Interviewer: How does an antibody grip a surface where arginines crowd alongside acidic, greasy and aromatic side chains? That is the problem posed by this site on a MYM-type domain-containing protein from Haloferacaceae.

The target is: MPLSEYTGQSPLGNEDATVVRVVPHRLWQPGQTRTEACTNCGEELVLSEEHLLVVLEERGTRTRRYFSEESCIRAWLGEEKQD

The starting antibody, numbered sequentially along each chain, is: VH: QVQLPESGPRLVKPSETLSLTCSVSGESINSNNDEWTWIRQHPGKGLEWIGNIDYTGVTYYSPSLKTRLTISIDTSKNQFYLRLNSATAADTAVYYCAREREYVSESHPSILIIDVWGQGTTVTVSS VL: DIVMTQSPLSLPVTPGEPASISCRSSQSVVNRDGVTLLDWYLQKPGQSPQLLIYLVSNRFSGVPDRFSGSGSGTYFTLKISRVEAEDVGVYYCMQGLRIPYTFGQGTKVEIK

The two are predicted to dock like this:
């Protein structure tokens, strides 16, 4: 349940990348409302409204990914997969 | 406007700890759009990135300084700090604090860019 | 570490003439998303550095359009189409792809 439990995990198909931070997030940029797609499901996110940020590290490089909800993070990491 | 004044002792003796404070004004340091950065400039030389910290306390350090370096943050005081242990003459520099801010546009995803610098403070390490 | 190499290191100019500064990285500074993490800073005499150009070619807010950036891969250029007296100072390129982030040695632009 805590967002910190995802730290140390890797996305499906990219074992070189590691989650280093997961937080609630908003982005304010002057003059425009920006939208982005959720990394997992493609849902349009209005960035000035609350969403989730995942920060990844891969060989000293950091990338930021946006998610609509926690279940999308779990699916993207492969935790919801069942055999 | 956001300002990032640096403060701390200007003279540090060899083997002692270099300690600096960056006091953020004009915005909250408790921001998930920003990371807070130390950069130094050696006399007659260029710029060296030291490391950064986010509001949750997650740090990234230059590998060459990592064993001596601590960056910390106090969101209640709107300040972040640099400590560099075992100072030598090679640590003599102008020290800047800076803000790395998140930007996104149609042409690129989220990226952090150093967009605001403090005025700098000179620290001399000498007997 | 990614080494950033600037040329020239000293650039005397006459006002009104163009100036060009090159920056070369020891390896690619392009991230997984195809974004090139190459920025340019100007440090005017007695001042802190200030952001000029980010991500190769984007002028930061308030930067005059006489400044332009270009390049790809490992080779990048900052151009000033008509140098003004206020453009004197030291110009630095920086890669922001890989920790530690690294700067070029600087190019000192001065009026001759």
């Amino acid at each position: 349940m805590p967002l910190s439990e995802y730290t140390g995990q890797s996305p499906l198909g990219n074992e070189d990348a590691t989650v280093v931070r997961v937080v609630p997030h908003r982005l304010w940029q002057p003059g425009q409302t920006r939208t982005e797609a959720c990394t997992n499901c493609g849902e349009e996110l209005v960035l000035s409204e609350e969403h989730l940020l995942v920060v990844l590290e891969e060989r000293g490089t950091r990338t930021r990914r946006y998610f609509s909800e926690e279940s999308c993070i779990r699916a993207w990491l492969g935790e919801e997969k069942q055999d | 406007q956001v300002q990032l004044p640096e403060s701390g002792p200007r003279l540090v003796k060899p083997s002692e700890t270099l300690s600096l404070t960056c006091s953020v004004s004009g915005e909250s340091i408790n921001s998930n759009n920003d990371e807070w950065t130390w950069i130094r400039q050696h006399p007659g030389k260029g710029l060296e990135w030291i490391g950064n910290i986010d509001y949750t306390g997650v740090t990234y350090y230059s590998p060459s300084l990592k064993t001596r370096l601590t960056i910390s943050i106090d969101t209640s005081k709107n300040q972040f700090y640099l400590r560099l242990n075992s100072a030598t003459a090679a640590d003599t520099a102008v020290y800047y604090c800076a803000r790395e801010r998140e930007y996104v546009s149609e042409s690129h995803p989220s990226i952090l860019i150093i967009d605001v610098w403090g005025q700098g403070t000179t620290v001399t390490v000498s007997s | 570490d990614i080494v950033m190499t600037q040329s020239p290191l000293s650039l005397p100019v006459t006002p009104g003439e163009p100036a060009s500064i090159s920056c070369r990285s020891s390896q690619s500074v392009v991230n997984r998303d195809g974004v090139t993490l190459l920025d340019w800073y100007l440090q005017k005499p007695g001042q802190s550095p200030q952001l000029l150009i980010y991500l190769v070619s984007n002028r930061f807010s308030g930067v005059p359009d006489r400044f332009s950036g270009s390049g790809s891969g490992t080779y990048f250029t900052l151009k000033i189409s008509r140098v003004e007296a206020e453009d004197v100072g030291v110009y630095y390129c920086m890669q922001g792809l890989r920790i530690p982030y690294t700067f070029g040695q600087g190019t000192k632009v001065e009026i001759k």

Designer: All the structures and binding effects here are computed, and none is measured.

Interviewer: Start with light-chain L97T, in CDR-L3. The leucine rests against target T61 and hydrogen-bonds to it through its backbone.

Designer: Predicted binding is reduced. Threonine only grazes target G60, T61 and R62, and the hydrogen bond goes. It may be too short to preserve the packing.

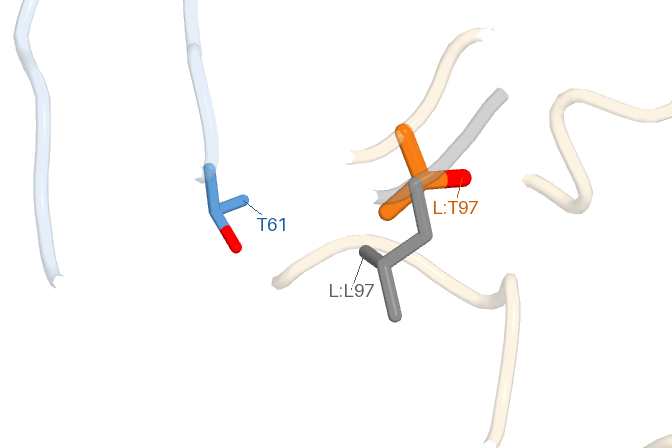
Light-chain L97T beside target T61, with the old side chain gray, the new one orange and target residues blue. In every panel, a dashed line is a polar contact in that particular model; the text follows the consensus of the predictions, so the two can differ.

Interviewer: What about heavy-chain T56Y, in CDR-H2, where threonine just brushes target R21 and V23?

Designer: That leaves predicted binding essentially unchanged. Tyrosine lies against both, but heavy-chain V104 loses contact with target R34, perhaps offsetting the gain. The starting design remains the running best.

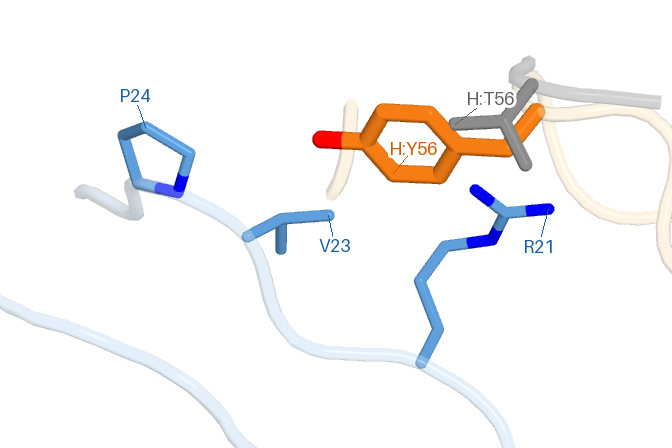
Heavy-chain T56Y with target R21, V23 and P24.

Interviewer: Heavy-chain S110, in CDR-H3, nestles against target R64 and Y66, hydrogen-bonding to both. How does S110Y fare?

Designer: It reduces predicted binding. The ring touches target L27, R64 and Y66 but makes neither hydrogen bond, so bulk seems a poor substitute for a small, well-placed hydroxyl.

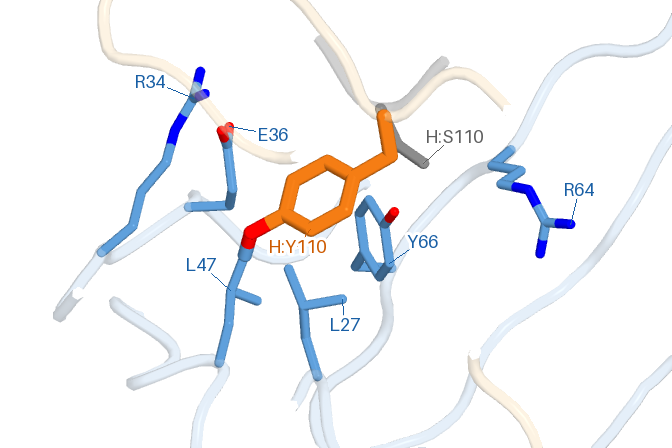
Heavy-chain S110Y among target L27, R34, R64 and Y66.

Interviewer: In the same loop, heavy-chain V104 contacts target L27, R34 and L47, and its backbone bonds to Q29. And V104A?

Designer: Predicted binding is improved, making this the running best. Alanine gives up the leucines but keeps Q29 and R34, while the backbones of heavy-chain S105 and H108 gain hydrogen bonds to target R34. A smaller side chain probably lets the loop settle around that arginine.

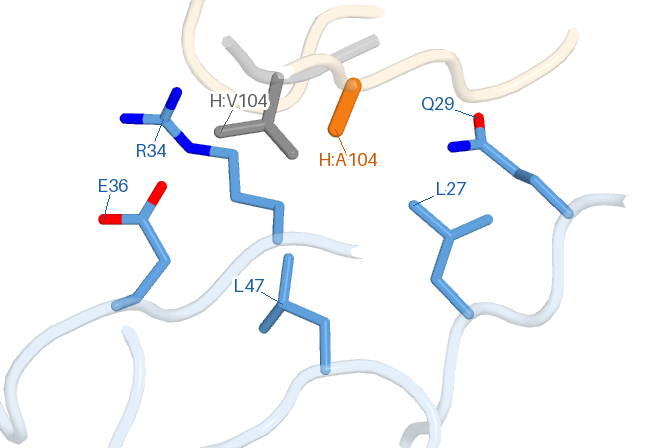
Heavy-chain V104A with target L27, Q29, R34 and L47.

Interviewer: Heavy-chain P109 also leans on target R34. What does P109S do?

Designer: Predicted binding is reduced. Serine's backbone bonds to target Y66, and contacts shift elsewhere: heavy-chain Y60 gains target E57, for instance, but heavy-chain A104 loses target Q29 and heavy-chain E100 loses its salt bridge to target R62. Proline's rigid ring may hold the loop in shape.

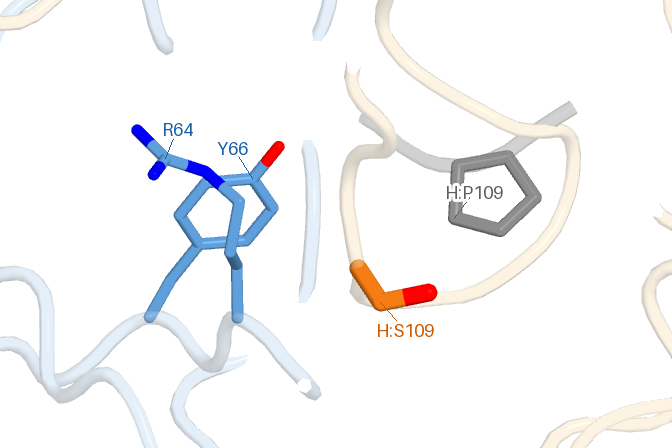
Heavy-chain P109S near target R64 and Y66, with the old binder laid onto the new pose.

Interviewer: Light-chain D33, in CDR-L1, forms a salt bridge with target R65. What happens with D33G?

Designer: Predicted binding is greatly reduced, and the complex has no dependable modelled arrangement. Glycine removes the charge and may loosen the loop, and either could matter.

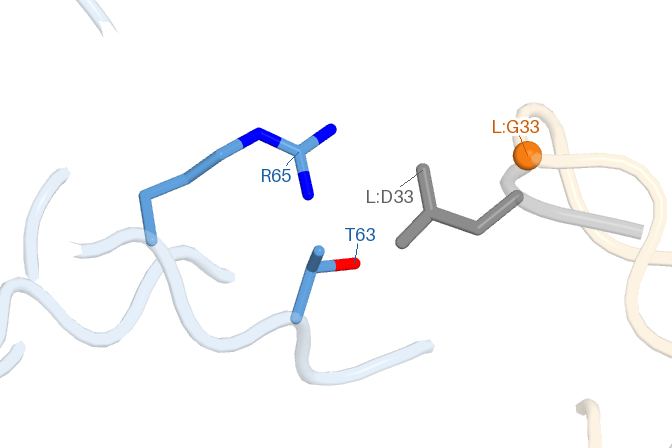
Light-chain D33G with target T63 and R65.

Interviewer: Take heavy-chain N32M, in CDR-H1. The asparagine touches target H25 and hydrogen-bonds to the backbone of P24.

Designer: This improves predicted binding and joins V104A in the running best. Methionine drops the hydrogen bond but lies along target H25 and R26, and heavy-chain N33 gains contact with target L27. A flexible, nonpolar chain plausibly suits the histidine ring and the arginine's hydrocarbon stem.

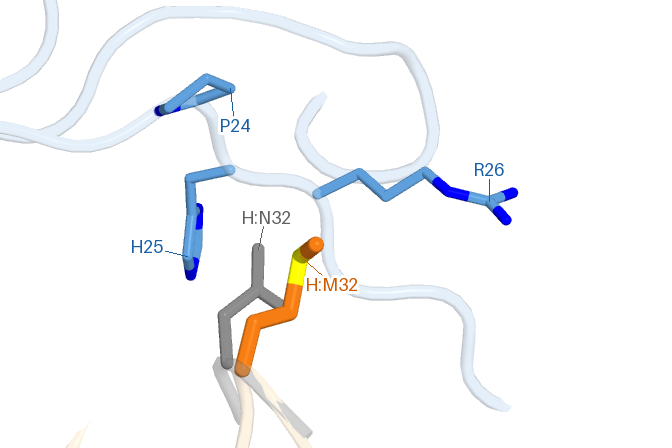
Heavy-chain N32M with target P24, H25 and R26.

Interviewer: Return to the heavy-chain proline against target R34. What about P109D?

Designer: Predicted binding is sharply reduced. The aspartate forms no salt bridge with R34. Its backbone and that of heavy-chain S107 bond to the arginine, but heavy-chain E106 and H108 let go of it. Loop shape appears to count for more here than opposite charge.

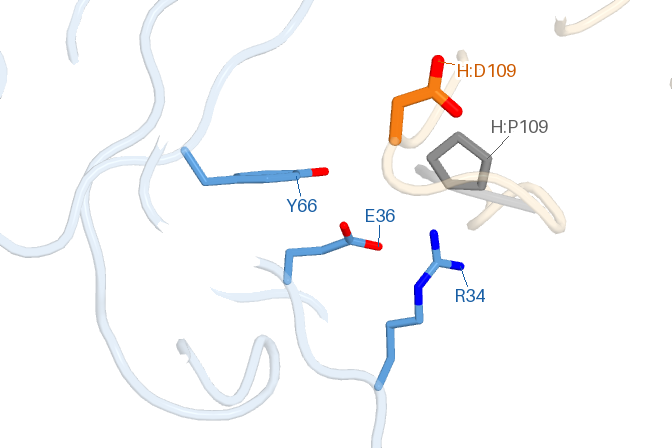
Heavy-chain P109D with target R34, E36 and Y66.

Interviewer: Heavy-chain E102, in CDR-H3, hydrogen-bonds to target H25, touches L27 and forms a salt bridge with R64. How does E102D do?

Designer: It greatly reduces predicted binding, leaving the placement uncertain. Aspartate keeps the charge but is a carbon shorter, so it may be unable to span H25 and R64.

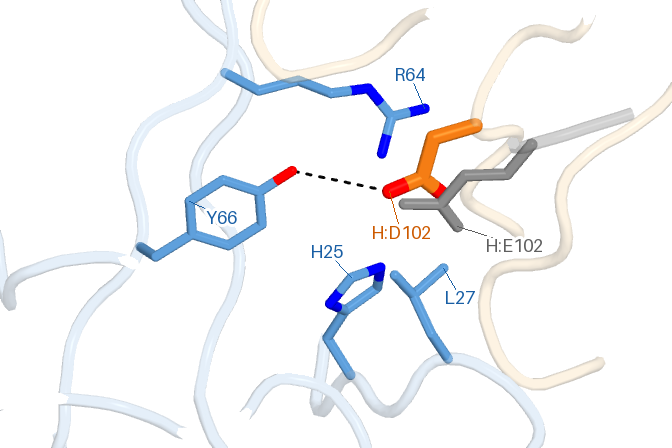
Heavy-chain E102D with target H25, L27, R64 and Y66.

Interviewer: And heavy-chain P109V, again replacing the proline on target R34?

Designer: Here predicted binding is much reduced. Valine only skims target E36, R64, R65 and Y66. Heavy-chain S110 gains a backbone bond to target Y66, but heavy-chain S105 and E106 lose theirs to target R34. With polar, acidic and greasy replacements all faring worse, proline's backbone constraint is the likely common factor.

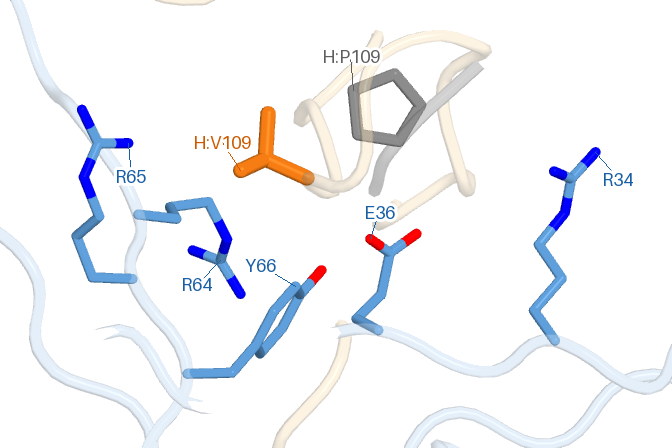
Heavy-chain P109V among target R34, E36, R64, R65 and Y66.

Interviewer: In the running best, heavy-chain S110 hydrogen-bonds to target R64 alone. What does S110Y do in this setting?

Designer: Predicted binding is reduced again, this time severely, and no reliable pose emerges. Possibly the resettled loop has even less room for a ring.

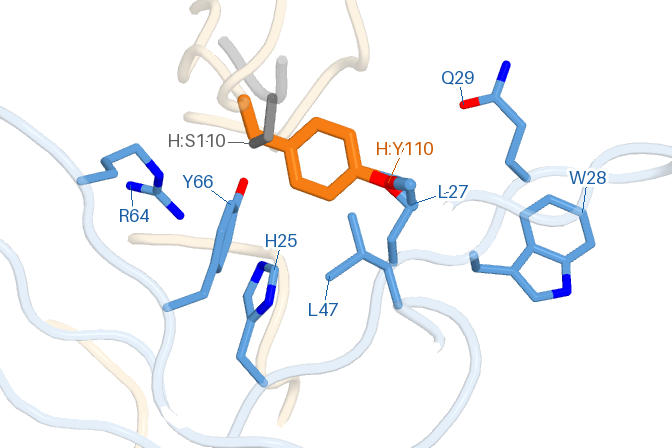
Heavy-chain S110Y with surrounding target residues including L27, R64 and Y66.

Interviewer: Consider heavy-chain E102A, at the glutamate touching target H25, L27 and R64.

Designer: Predicted binding is heavily reduced, with no trustworthy placement. A methyl group can supply neither the salt bridge nor the hydrogen bond, which probably explains it.

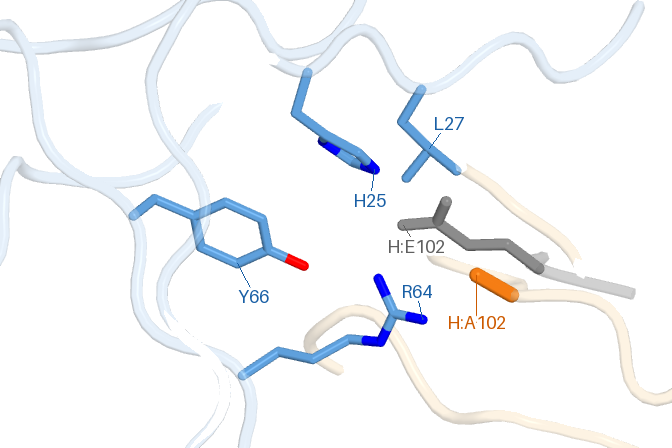
Heavy-chain E102A with target H25, L27, R64 and Y66.

Interviewer: Light-chain L97 now simply rests on target T61. What about L97N?

Designer: Predicted binding is about unchanged, so leucine stays. Asparagine makes only glancing contact with target G60 and T61. Threonine's contacts were similarly faint in an earlier background, so lost packing alone doesn't explain why that design fared worse.

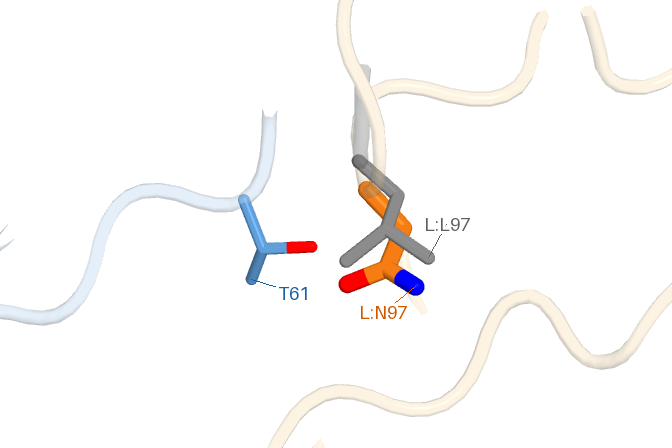
Light-chain L97N beside target T61.

Interviewer: How about heavy-chain E102I, at that same link between target H25, L27 and R64?

Designer: This design's predicted binding is greatly reduced, and its pose is unreliable. Isoleucine might suit L27 but offers nothing polar to H25 or R64. The position seems to need both glutamate's reach and its charge.

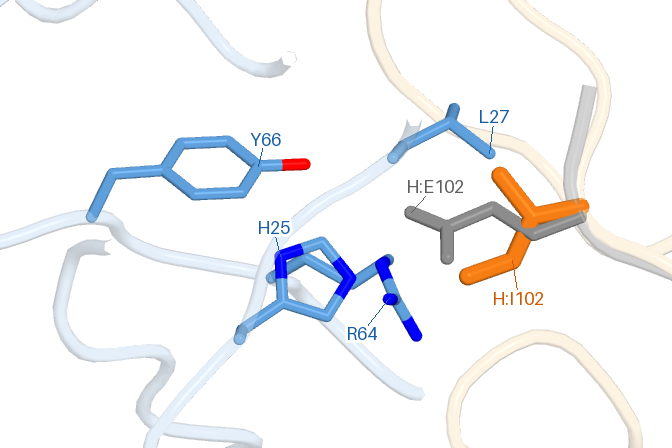
Heavy-chain E102I with target H25, L27, R64 and Y66, the variant laid onto the earlier design's pose.

Interviewer: And heavy-chain S110R, replacing the serine bonded to target R64?

Designer: Predicted binding is drastically reduced, without a credible pose. Arginine is bulky, like tyrosine, and would also bring positive charge beside R64, so crowding and repulsion may both contribute.

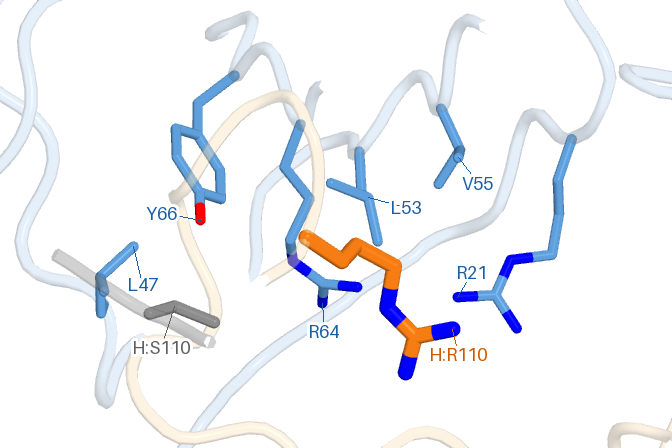
Heavy-chain S110R near target L47, R64 and Y66, the variant laid onto the earlier design's pose.

Interviewer: What does light-chain L97W do, where leucine sits against target T61?

Designer: It improves predicted binding and becomes the running best. Tryptophan keeps the T61 contact. Heavy-chain Y60 gains hydrogen bonds to the backbone of target G60 and T61, and the backbone of heavy-chain T59 bonds to target R62, although heavy-chain E35 and light-chain Y101 lose their bonds to that arginine. The large ring may reseat this target segment against CDR-H2.

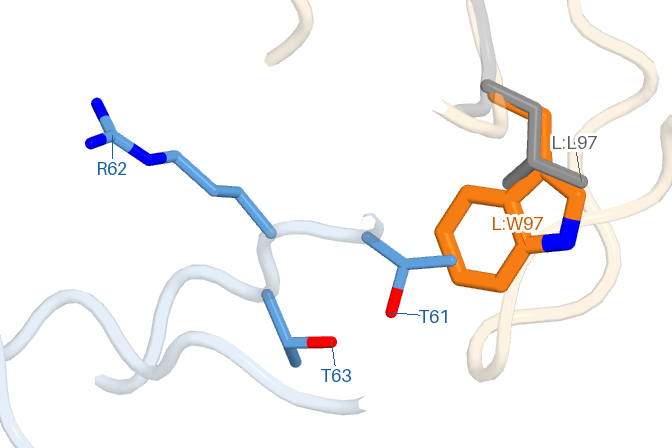
Light-chain L97W with target T61, R62 and T63.

Interviewer: Which design is best overall?

Designer: The one carrying heavy-chain N32M/V104A and light-chain L97W. Its predicted binding is greatly improved over the start, and its interface is modelled with confidence.

Its sequence is: VH: QVQLPESGPRLVKPSETLSLTCSVSGESINSMNDEWTWIRQHPGKGLEWIGNIDYTGVTYYSPSLKTRLTISIDTSKNQFYLRLNSATAADTAVYYCAREREYASESHPSILIIDVWGQGTTVTVSS VL: DIVMTQSPLSLPVTPGEPASISCRSSQSVVNRDGVTLLDWYLQKPGQSPQLLIYLVSNRFSGVPDRFSGSGSGTYFTLKISRVEAEDVGVYYCMQGWRIPYTFGQGTKVEIK

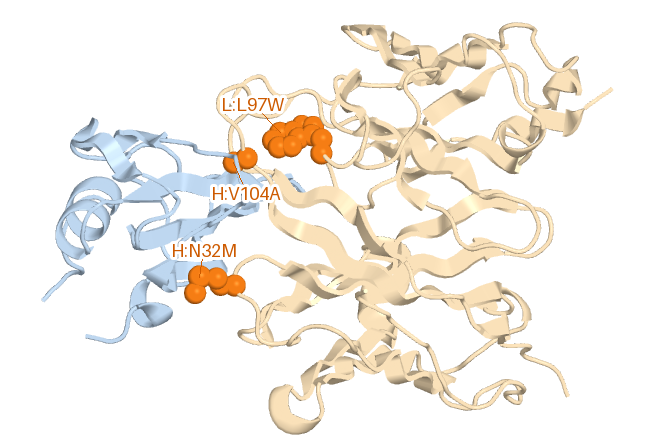
The whole final complex, with the target pale blue, the binder pale orange and the changed side chains as orange spheres.

Interviewer: So what does this target want from a binder?

Designer: The predictions favor acids that reach its arginines: heavy-chain E102 for target R64 and light-chain D33 for target R65. Heavy-chain E35 and D54 also pair with target R21, though no design changes them. CDR-H3 does best with a small alanine at 104, proline at 109 and a compact serine at 110, its backbone gathered around target R34. Larger nonpolar side chains are favored at heavy-chain 32, with methionine along target H25 and R26, and at light-chain 97, with tryptophan on target T61.

The predictions argue against shortening or neutralizing heavy-chain E102, replacing heavy-chain P109, putting bulk at heavy-chain 110, or trading light-chain D33 for glycine.